Side-chain substitutions in a nanobody against CodY

The target was the global transcriptional regulator CodY from Bacillales, in a sequence that may cover only part of the protein: MILARLEEQFHDDDLILGEYGATVVGMEILREKAEEIEDEARSKAVVQMAISSLSYSELEAIEHIFEELNGKEGLLVASKIADRVGITRSVIVNALRKLESAGVIESRSLGMKGTYIKVLNDKFLFELEKLKNN

The starting binder was a nanobody (VHH): QVQLQESGGGLVQAGGSLRLSCAASGSIANIALSTWYRQAPGKQREWVATMLSNGATYYASSVEGRFTLSRDNAKNTVYLQMNSLKPEDTAVYYCNLWRRGVDYWGQGTQVTVSS

Computed backbone of the complex, before any changes:
Amino acid sequence: MILARLEEQFHDDDLILGEYGATVVGMEILREKAEEIEDEARSKAVVQMAISSLSYSELEAIEHIFEELNGKEGLLVASKIADRVGITRSVIVNALRKLESAGVIESRSLGMKGTYIKVLNDKFLFELEKLKNN
Amino acid sequence: QVQLQESGGGLVQAGGSLRLSCAASGSIANIALSTWYRQAPGKQREWVATMLSNGATYYASSVEGRFTLSRDNAKNTVYLQMNSLKPEDTAVYYCNLWRRGVDYWGQGTQVTVSS
């Protein structure tokens, strides 16, 4: 039954591709769909790799940061987070820098008012929540 | 390439109001941060207010409750409404728009508040 499940799942994907492959227009539609699937898988892999590069303390910091942010975009005061949860500012800064280097977020310092953060990778919050629940 | 033009500065009595405008040559719909800074002679540039792409606004404590940041995407313009002006608000005000590591700056507009 395991082979039947895999074959069924694989056959469904193949069937969709086969149904569209009869014309130049059909081939372009199938190419666009395959590219979308690959892009989503790549986005997920980028997030998983970026998260796996975080130390335990950095991952803990990121979880608190995005709970505080309560969304995909906002202004973070790192010292307030650090004081509240008992982690250093350097752990927060390093964690954010790693995510930014991976293209998962963008950020900009606004000086004493904090750091602007925006999530760029749509898979990030979902993947983070999966780790938090496990 | 976005170019910015500030306007609306000038001389005003203490307690008065001014509205600064920051007109962009192109669409501002994709701008992540819309920020006003100010710099008084002989002082470091000071952050005044920021609006995020989602419309959330943040203000320096020295201006909170007196200044209001807004934007009009149809006019590609960001506004700073300045009420209850004080002599210490005297400065050149600069508009900054930011997206994905790229800054766009205006030339600045002078605000002078007399006692």
């Amino acid at each position: 039954m395991i082979l039947a499940r895999l074959e069924e799942q694989f056959h469904d994907d193949d069937l969709i591709l086969g149904e569209y492959g009869a014309t130049v227009v059909g081939m372009e539609i199938l190419r666009e769909k395959a590219e979308e699937i690959e892009d989503e898988a790549r986005s997920k892999a980028v997030v998983q790799m970026a998260i796996s590069s975080l130390s335990y303390s950095e991952l803990e910091a990121i979880e608190h940061i995005f709970e505080e942010l309560n969304g995909k975009e906002g202004l973070l005061v790192a010292s307030k987070i650090a004081d509240r949860v008992g982690i250093t500012r350097s752990v927060i800064v390093n964690a954010l820098r790693k995510l930014e280097s991976a293209g998962v977020i963008e950020s900009r310092s606004l000086g004493m008012k904090g750091t602007y953060i925006k999530v760029l990778n749509d898979k990030f919050l979902f993947e983070l929540e999966k780790l938090k629940n496990n | 390439q976005v170019q910015l033009q500030e306007s609306g500065g000038g001389l005003v009595q203490a307690g008065g109001s001014l509205r600064l405008s920051c007109a962009a040559s192109g669409s501002i719909a994709n701008i992540a941060l819309s920020t006003w800074y100010r710099q008084a002679p002989g002082k470091q540039r000071e952050w005044v207010a920021t609006m995020l792409s989602n419309g959330a606004t943040y203000y320096a404590s020295s201006v909170e409750g007196r200044f209001t940041l807004s934007r009009d995407n149809a006019k590609n313009t960001v506004y700073l409404q300045m009420n209850s002006l004080k002599p210490e608000d005297t400065a050149v005000y600069y508009c900054n728009l930011w997206r994905r590591g790229v800054d766009y700056w205006g030339q600045g507009t002078q605000v002078t508040v007399s006692s």

The site lay mostly on strands of CodY, where G74, L75, L110 and Y116 offered surface for packing among the charged residues E73, E106, R108, K113 and K118, with L120 in a nearby loop. Residues are numbered sequentially along each chain, without an antibody numbering scheme. All structures and changes in binding were computed, and none was checked by experiment.

In the starting model, the binder's A32 and L33 in CDR1, L52 in CDR2 and W98 in CDR3 gathered around target Y116. Binder S53 hydrogen-bonded to target E73, binder R100 made a backbone hydrogen bond to target E106, and binder D103 formed a salt bridge with target R108. Each design below carried substitutions in the binder and was compared with its parent, the best design up to that point.

The first design combined L52A in CDR2 with D103G in CDR3, and per the model it probably lowered affinity greatly. In the parent, L52 rested against target E73, G74 and Y116, while D103 paired with target R108. The variant could not be placed reliably on CodY. Alanine has much less reach than leucine and glycine cannot form a salt bridge, so either loss could have been responsible.

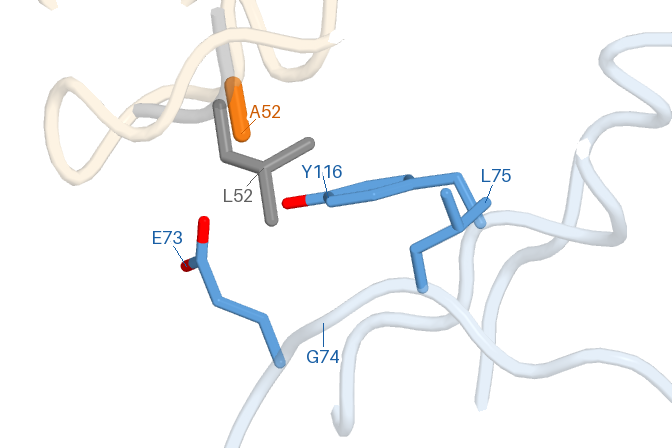
Binder L52A beside target E73, G74, L75 and Y116, with the old side chain gray, the new one orange and target residues blue, as in all the close-ups. In every panel, a dashed line is a polar contact in that particular model; the description keeps to bonds found in a majority of the models.

Pairing L52A with W98H in CDR3 was predicted to weaken binding severely. W98 had lain against target E106, R108 and Y116, and histidine offers a smaller, more polar ring for that surface. No dependable binding geometry emerged. Thinner packing around target Y116 was a plausible cause, although the cost of W98H could not be separated from that of L52A.

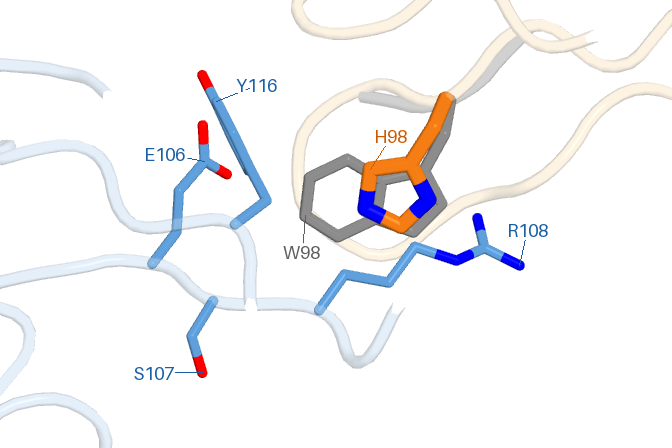
Binder W98H, superimposed on the parent's pose, with target E106, S107, R108 and Y116.

The predicted affinity of the variant with L33I and D103A decreased sharply. Binder L33 had contacted target R108 and Y116, and isoleucine, which branches closer to the backbone, might fit there differently. Alanine at 103 removed the charge that complemented target R108. The model settled on no clear pose, so disturbance around that arginine remained an inference.

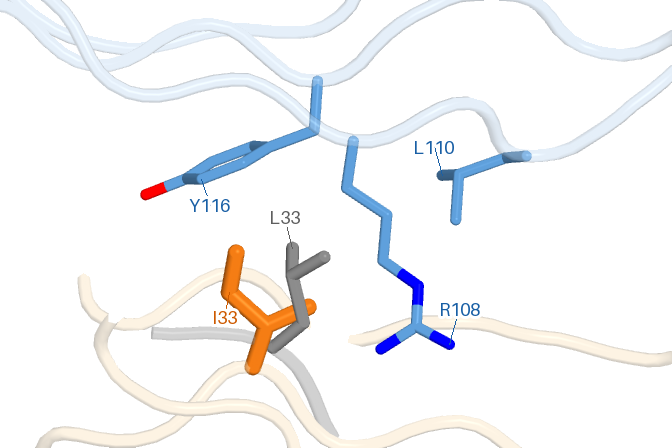
Binder L33I, overlaid on the parent's pose, with target R108, L110 and Y116.

For A32S in CDR1 together with A56N in CDR2, the computed consequence was improved binding. Serine kept alanine's contact with target Y116 and added a hydrogen bond to target E106, as suits a small hydroxyl group beside a carboxylate. Position 56 had no lasting contact with CodY before or after. The contacts pointed toward A32S, but neither substitution was tried alone. Both were carried into the new parent.

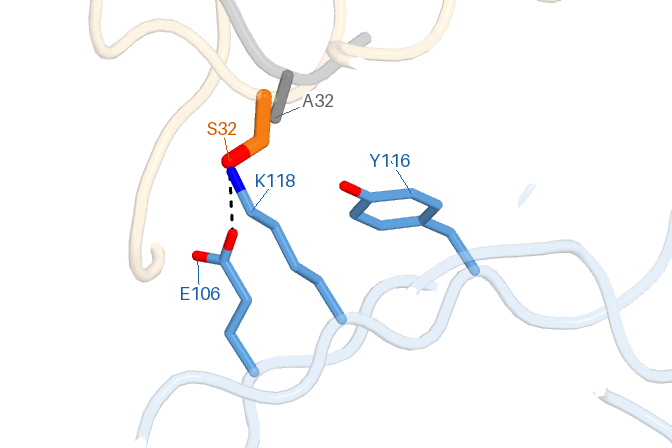
Binder A32S with target E106, Y116 and K118.

Once the binder acquired L52F, the complex was expected to be more stable. Phenylalanine retained leucine's contacts with target E73, G74 and Y116 and also reached L75 and L110. The larger, flat ring probably covered this patch more fully, helped by the absence of a side chain on target G74. As a lone substitution, L52F could be credited with the gain, and it joined the parent.

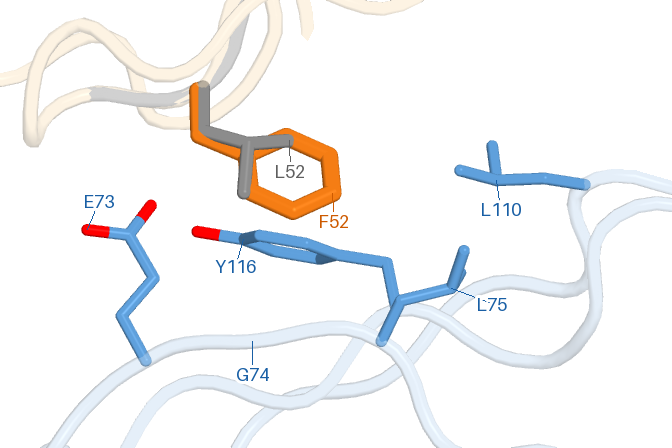
Binder L52F with target E73, G74, L75, L110 and Y116.

According to the model, S32L with L33F probably reduced affinity by a wide margin. Leucine could not keep the hydrogen bond from S32 to target E106, and phenylalanine added bulk where L33 had met target R108 and Y116. Crowding in CDR1 seemed possible, but there was no trustworthy pose in which to check it.

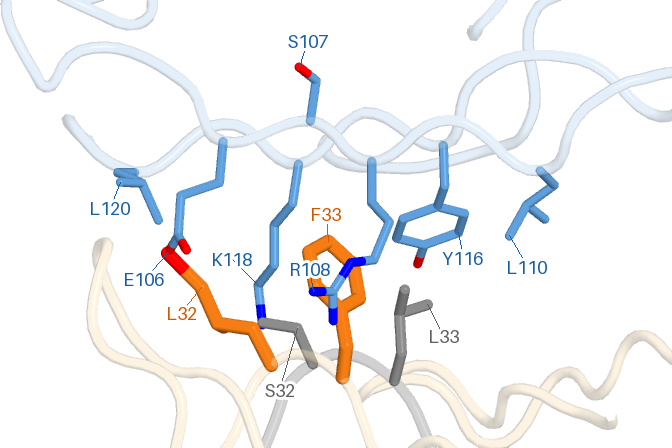
Binder S32L and L33F with target residues including E106, R108 and Y116.

S32Y combined with the reversion F52L greatly weakened predicted binding. Tyrosine stayed against target Y116 and extended to K118 and L120, but gave up serine's hydrogen bond to E106. Leucine at 52 no longer reached target L75 or L110. Elsewhere, binder G101 gained a backbone hydrogen bond to target E106, while binder R100 lost touch with target L120. The new contacts evidently did not repay the losses, though with an earlier gain undone, tyrosine's own effect was uncertain.

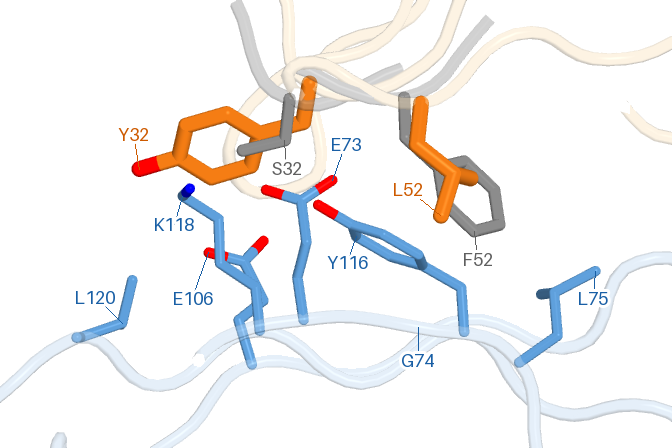
Binder F52L and S32Y with target E73, G74, L75, E106, Y116, K118 and L120.

The modelled affinity of the design with N54K in CDR2 and R99S in CDR3 fell steeply. N54 had leaned on target E73 and made a backbone hydrogen bond to it, whereas R99 only grazed target E106. A lysine near a glutamate might look attractive, yet the variant had no convincing placement. Asparagine may have supported the local loop shape, but the contacts did not establish a cause.

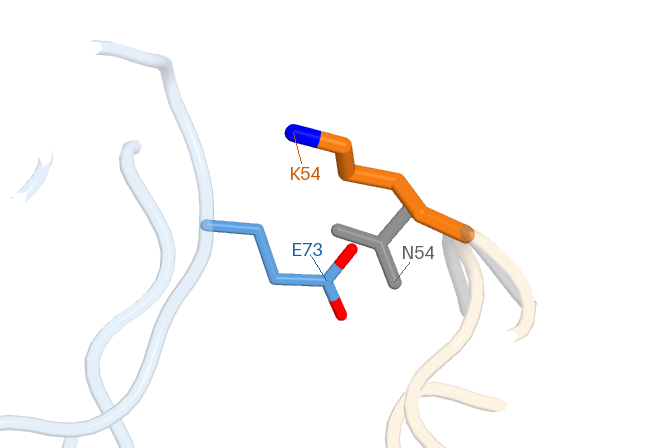
Binder N54K with target E73.

In the case of S53P in CDR2 with N96K in CDR3, binding was predicted to become much worse. S53 had made a backbone hydrogen bond to target E73 and further hydrogen bonds to E73 and K118. Proline has neither a hydroxyl nor a backbone amide hydrogen. N96 lay at the very edge of contact with target R108, where lysine would bring a like charge. Either change might explain why no reliable complex was found.

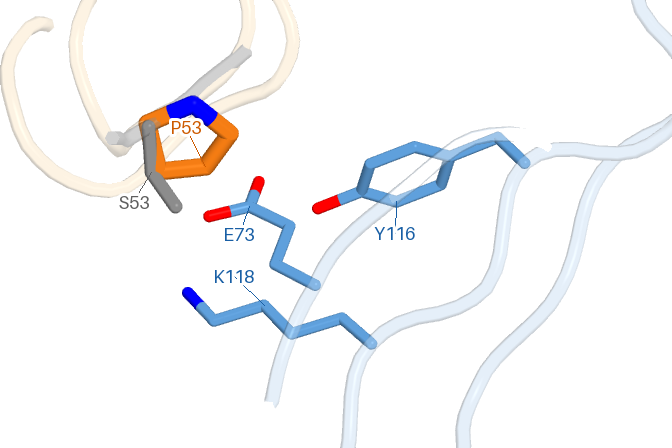
Binder S53P, superimposed on the parent's pose, with target E73, Y116 and K118.

With F52R alone in the binder, the complex was expected to be far less stable. The phenylalanine had spanned target E73, G74, L75, L110 and Y116, and the arginine variant could not be positioned with confidence. Although target E73 offered a possible charge partner, the result suggested that this patch called for nonpolar packing and accommodated a charged group poorly.

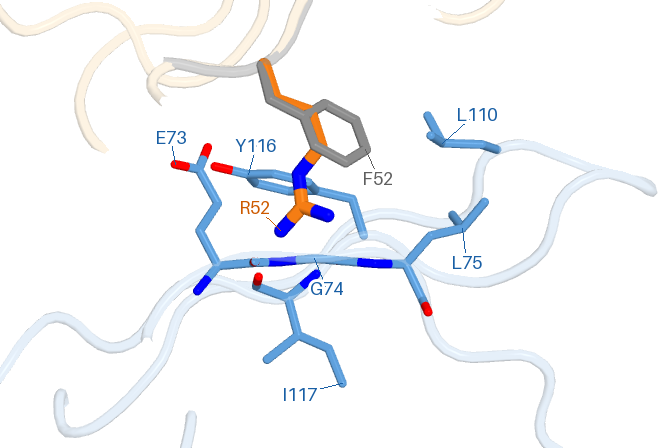
Binder F52R, overlaid on the parent's pose, with target residues including E73, L75, L110 and Y116.

Per the model, S53L with R100I probably lowered affinity a great deal. Leucine preserved the backbone hydrogen bond to target E73 but lost serine's side-chain bonds to E73 and K118. Isoleucine preserved the backbone bond to target E106 and packed against target E100 and E106 instead of L120. New hydrogen bonds appeared from binder N54, Y59 and N96 to target E73, K113 and R108, respectively, but apparently could not compensate.

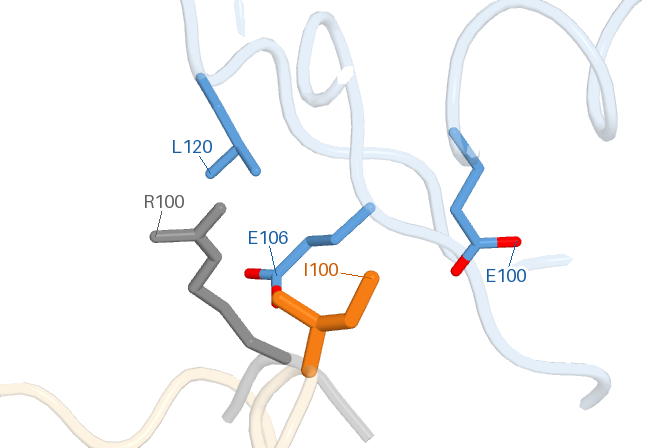
Binder R100I with target E100, E106 and L120.

Y58L in CDR2 together with R99G in CDR3 was predicted to strengthen binding. Both positions were peripheral: Y58 brushed target L75, its replacement brushed L75 and K113, and position 99 stayed in marginal contact with target E106. The clearer change was at neighboring binder R100, which gained a salt bridge to target E106 while approaching the like charge of target K118. Glycine may have let CDR3 adjust to make that bridge, but neither substitution was isolated. This design became the parent.

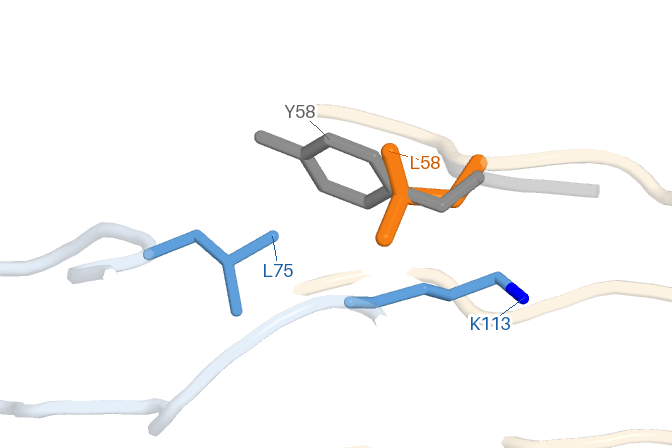
Binder Y58L with target L75 and K113.

The computed affinity of the variant with S32R and N54S decreased greatly. S32 had fitted against target Y116 while bonding to E106, and N54 had sat against target E73. No credible pose showed what replaced these contacts. Arginine may have been too large for position 32, in keeping with the leucine and tyrosine designs, although each of these designs carried a second substitution.

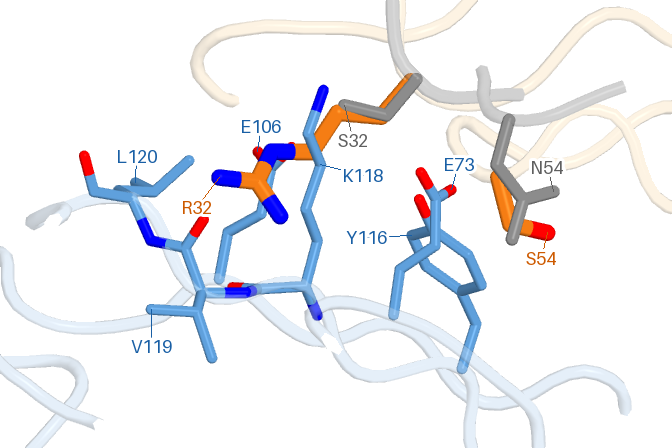
Binder S32R and N54S, superimposed on the parent's pose, with target residues including E73, E106, Y116 and K118.

For S53L on its own, the prediction was that binding worsened. The backbone hydrogen bond to target E73 again survived, while the side-chain bonds to E73 and K118 disappeared. Binder L58 settled more firmly on target L75, but binder R100 lost both its salt bridge to target E106 and its proximity to K118. This design isolated the value of serine at 53, most likely because its hydroxyl can bond with both an acidic and a basic neighbor.

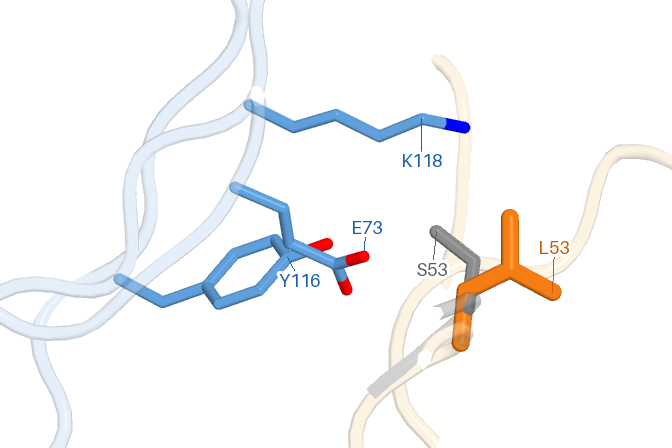
Binder S53L with target E73, Y116 and K118.

When the binder took on R100W and G101M in CDR3, the complex was expected to be less stable. Tryptophan kept the backbone hydrogen bond to target E106 and the contact with L120, but could not form arginine's salt bridge. Where glycine had scarcely met target E106, methionine packed against target E100 and E106 and made a backbone hydrogen bond to the latter. Binder S32 also gained a hydrogen bond to target K118. Losing the charge pair, or glycine's flexibility, may have outweighed these additions, and the parent was retained.

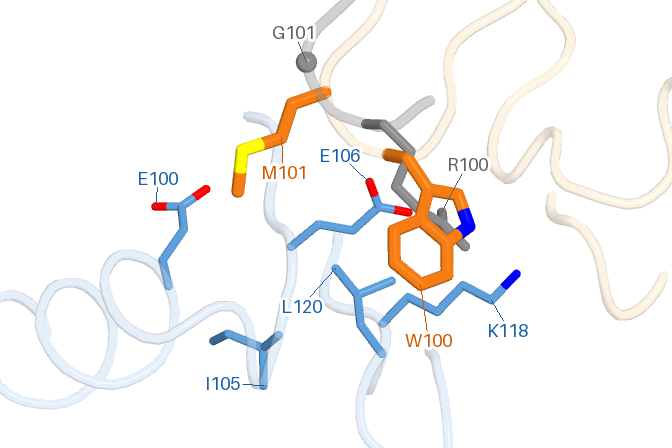
Binder R100W and G101M with target E100, I105, E106, K118 and L120.

The best design overall carried A32S, L52F, A56N, Y58L and R99G, and was predicted to bind far better than the starting nanobody. Its sequence was: QVQLQESGGGLVQAGGSLRLSCAASGSIANISLSTWYRQAPGKQREWVATMFSNGNTLYASSVEGRFTLSRDNAKNTVYLQMNSLKPEDTAVYYCNLWGRGVDYWGQGTQVTVSS

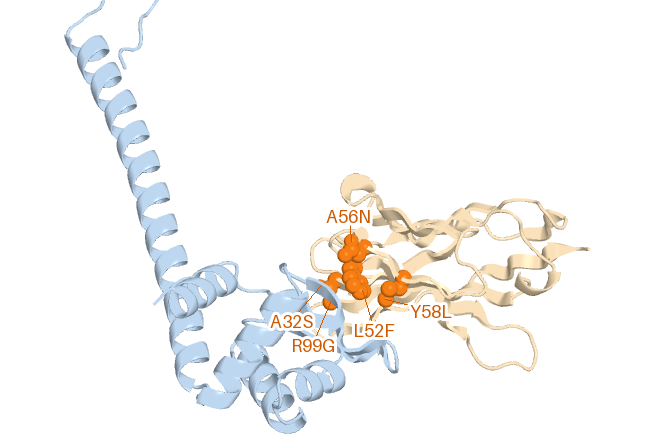
The whole final complex, with CodY pale blue, the nanobody pale orange and the side chains that differ from the start shown as orange spheres.

The final interface was modelled with confidence, and the predictions favored a binder that surrounded target Y116 with nonpolar side chains. The clearest preference was at binder position 52, where phenylalanine outperformed leucine and arginine and, in the final model, lay on target G74, L75 and Y116. Binder L33 and W98 covered target R108 and Y116, while framework W47 rested on target K113.

Around that core, the predictions favored small polar side chains and complementary charges: binder S53 for target E73 and K118, binder S32 for target E106, binder N54 against target E73, and binder R100 and D103 paired with target E106 and R108, respectively. Of these, only position 53 was tested alone, so the others rested on contacts and paired substitutions. Peripheral binder positions 56, 58 and 99 accepted change. The predictions disfavored a small or positively charged residue at 52, loss of the hydroxyl at 53, and designs that put bulk at 32, shrank W98 or removed the charge at 100 or 103, even in those cases where new contacts formed elsewhere.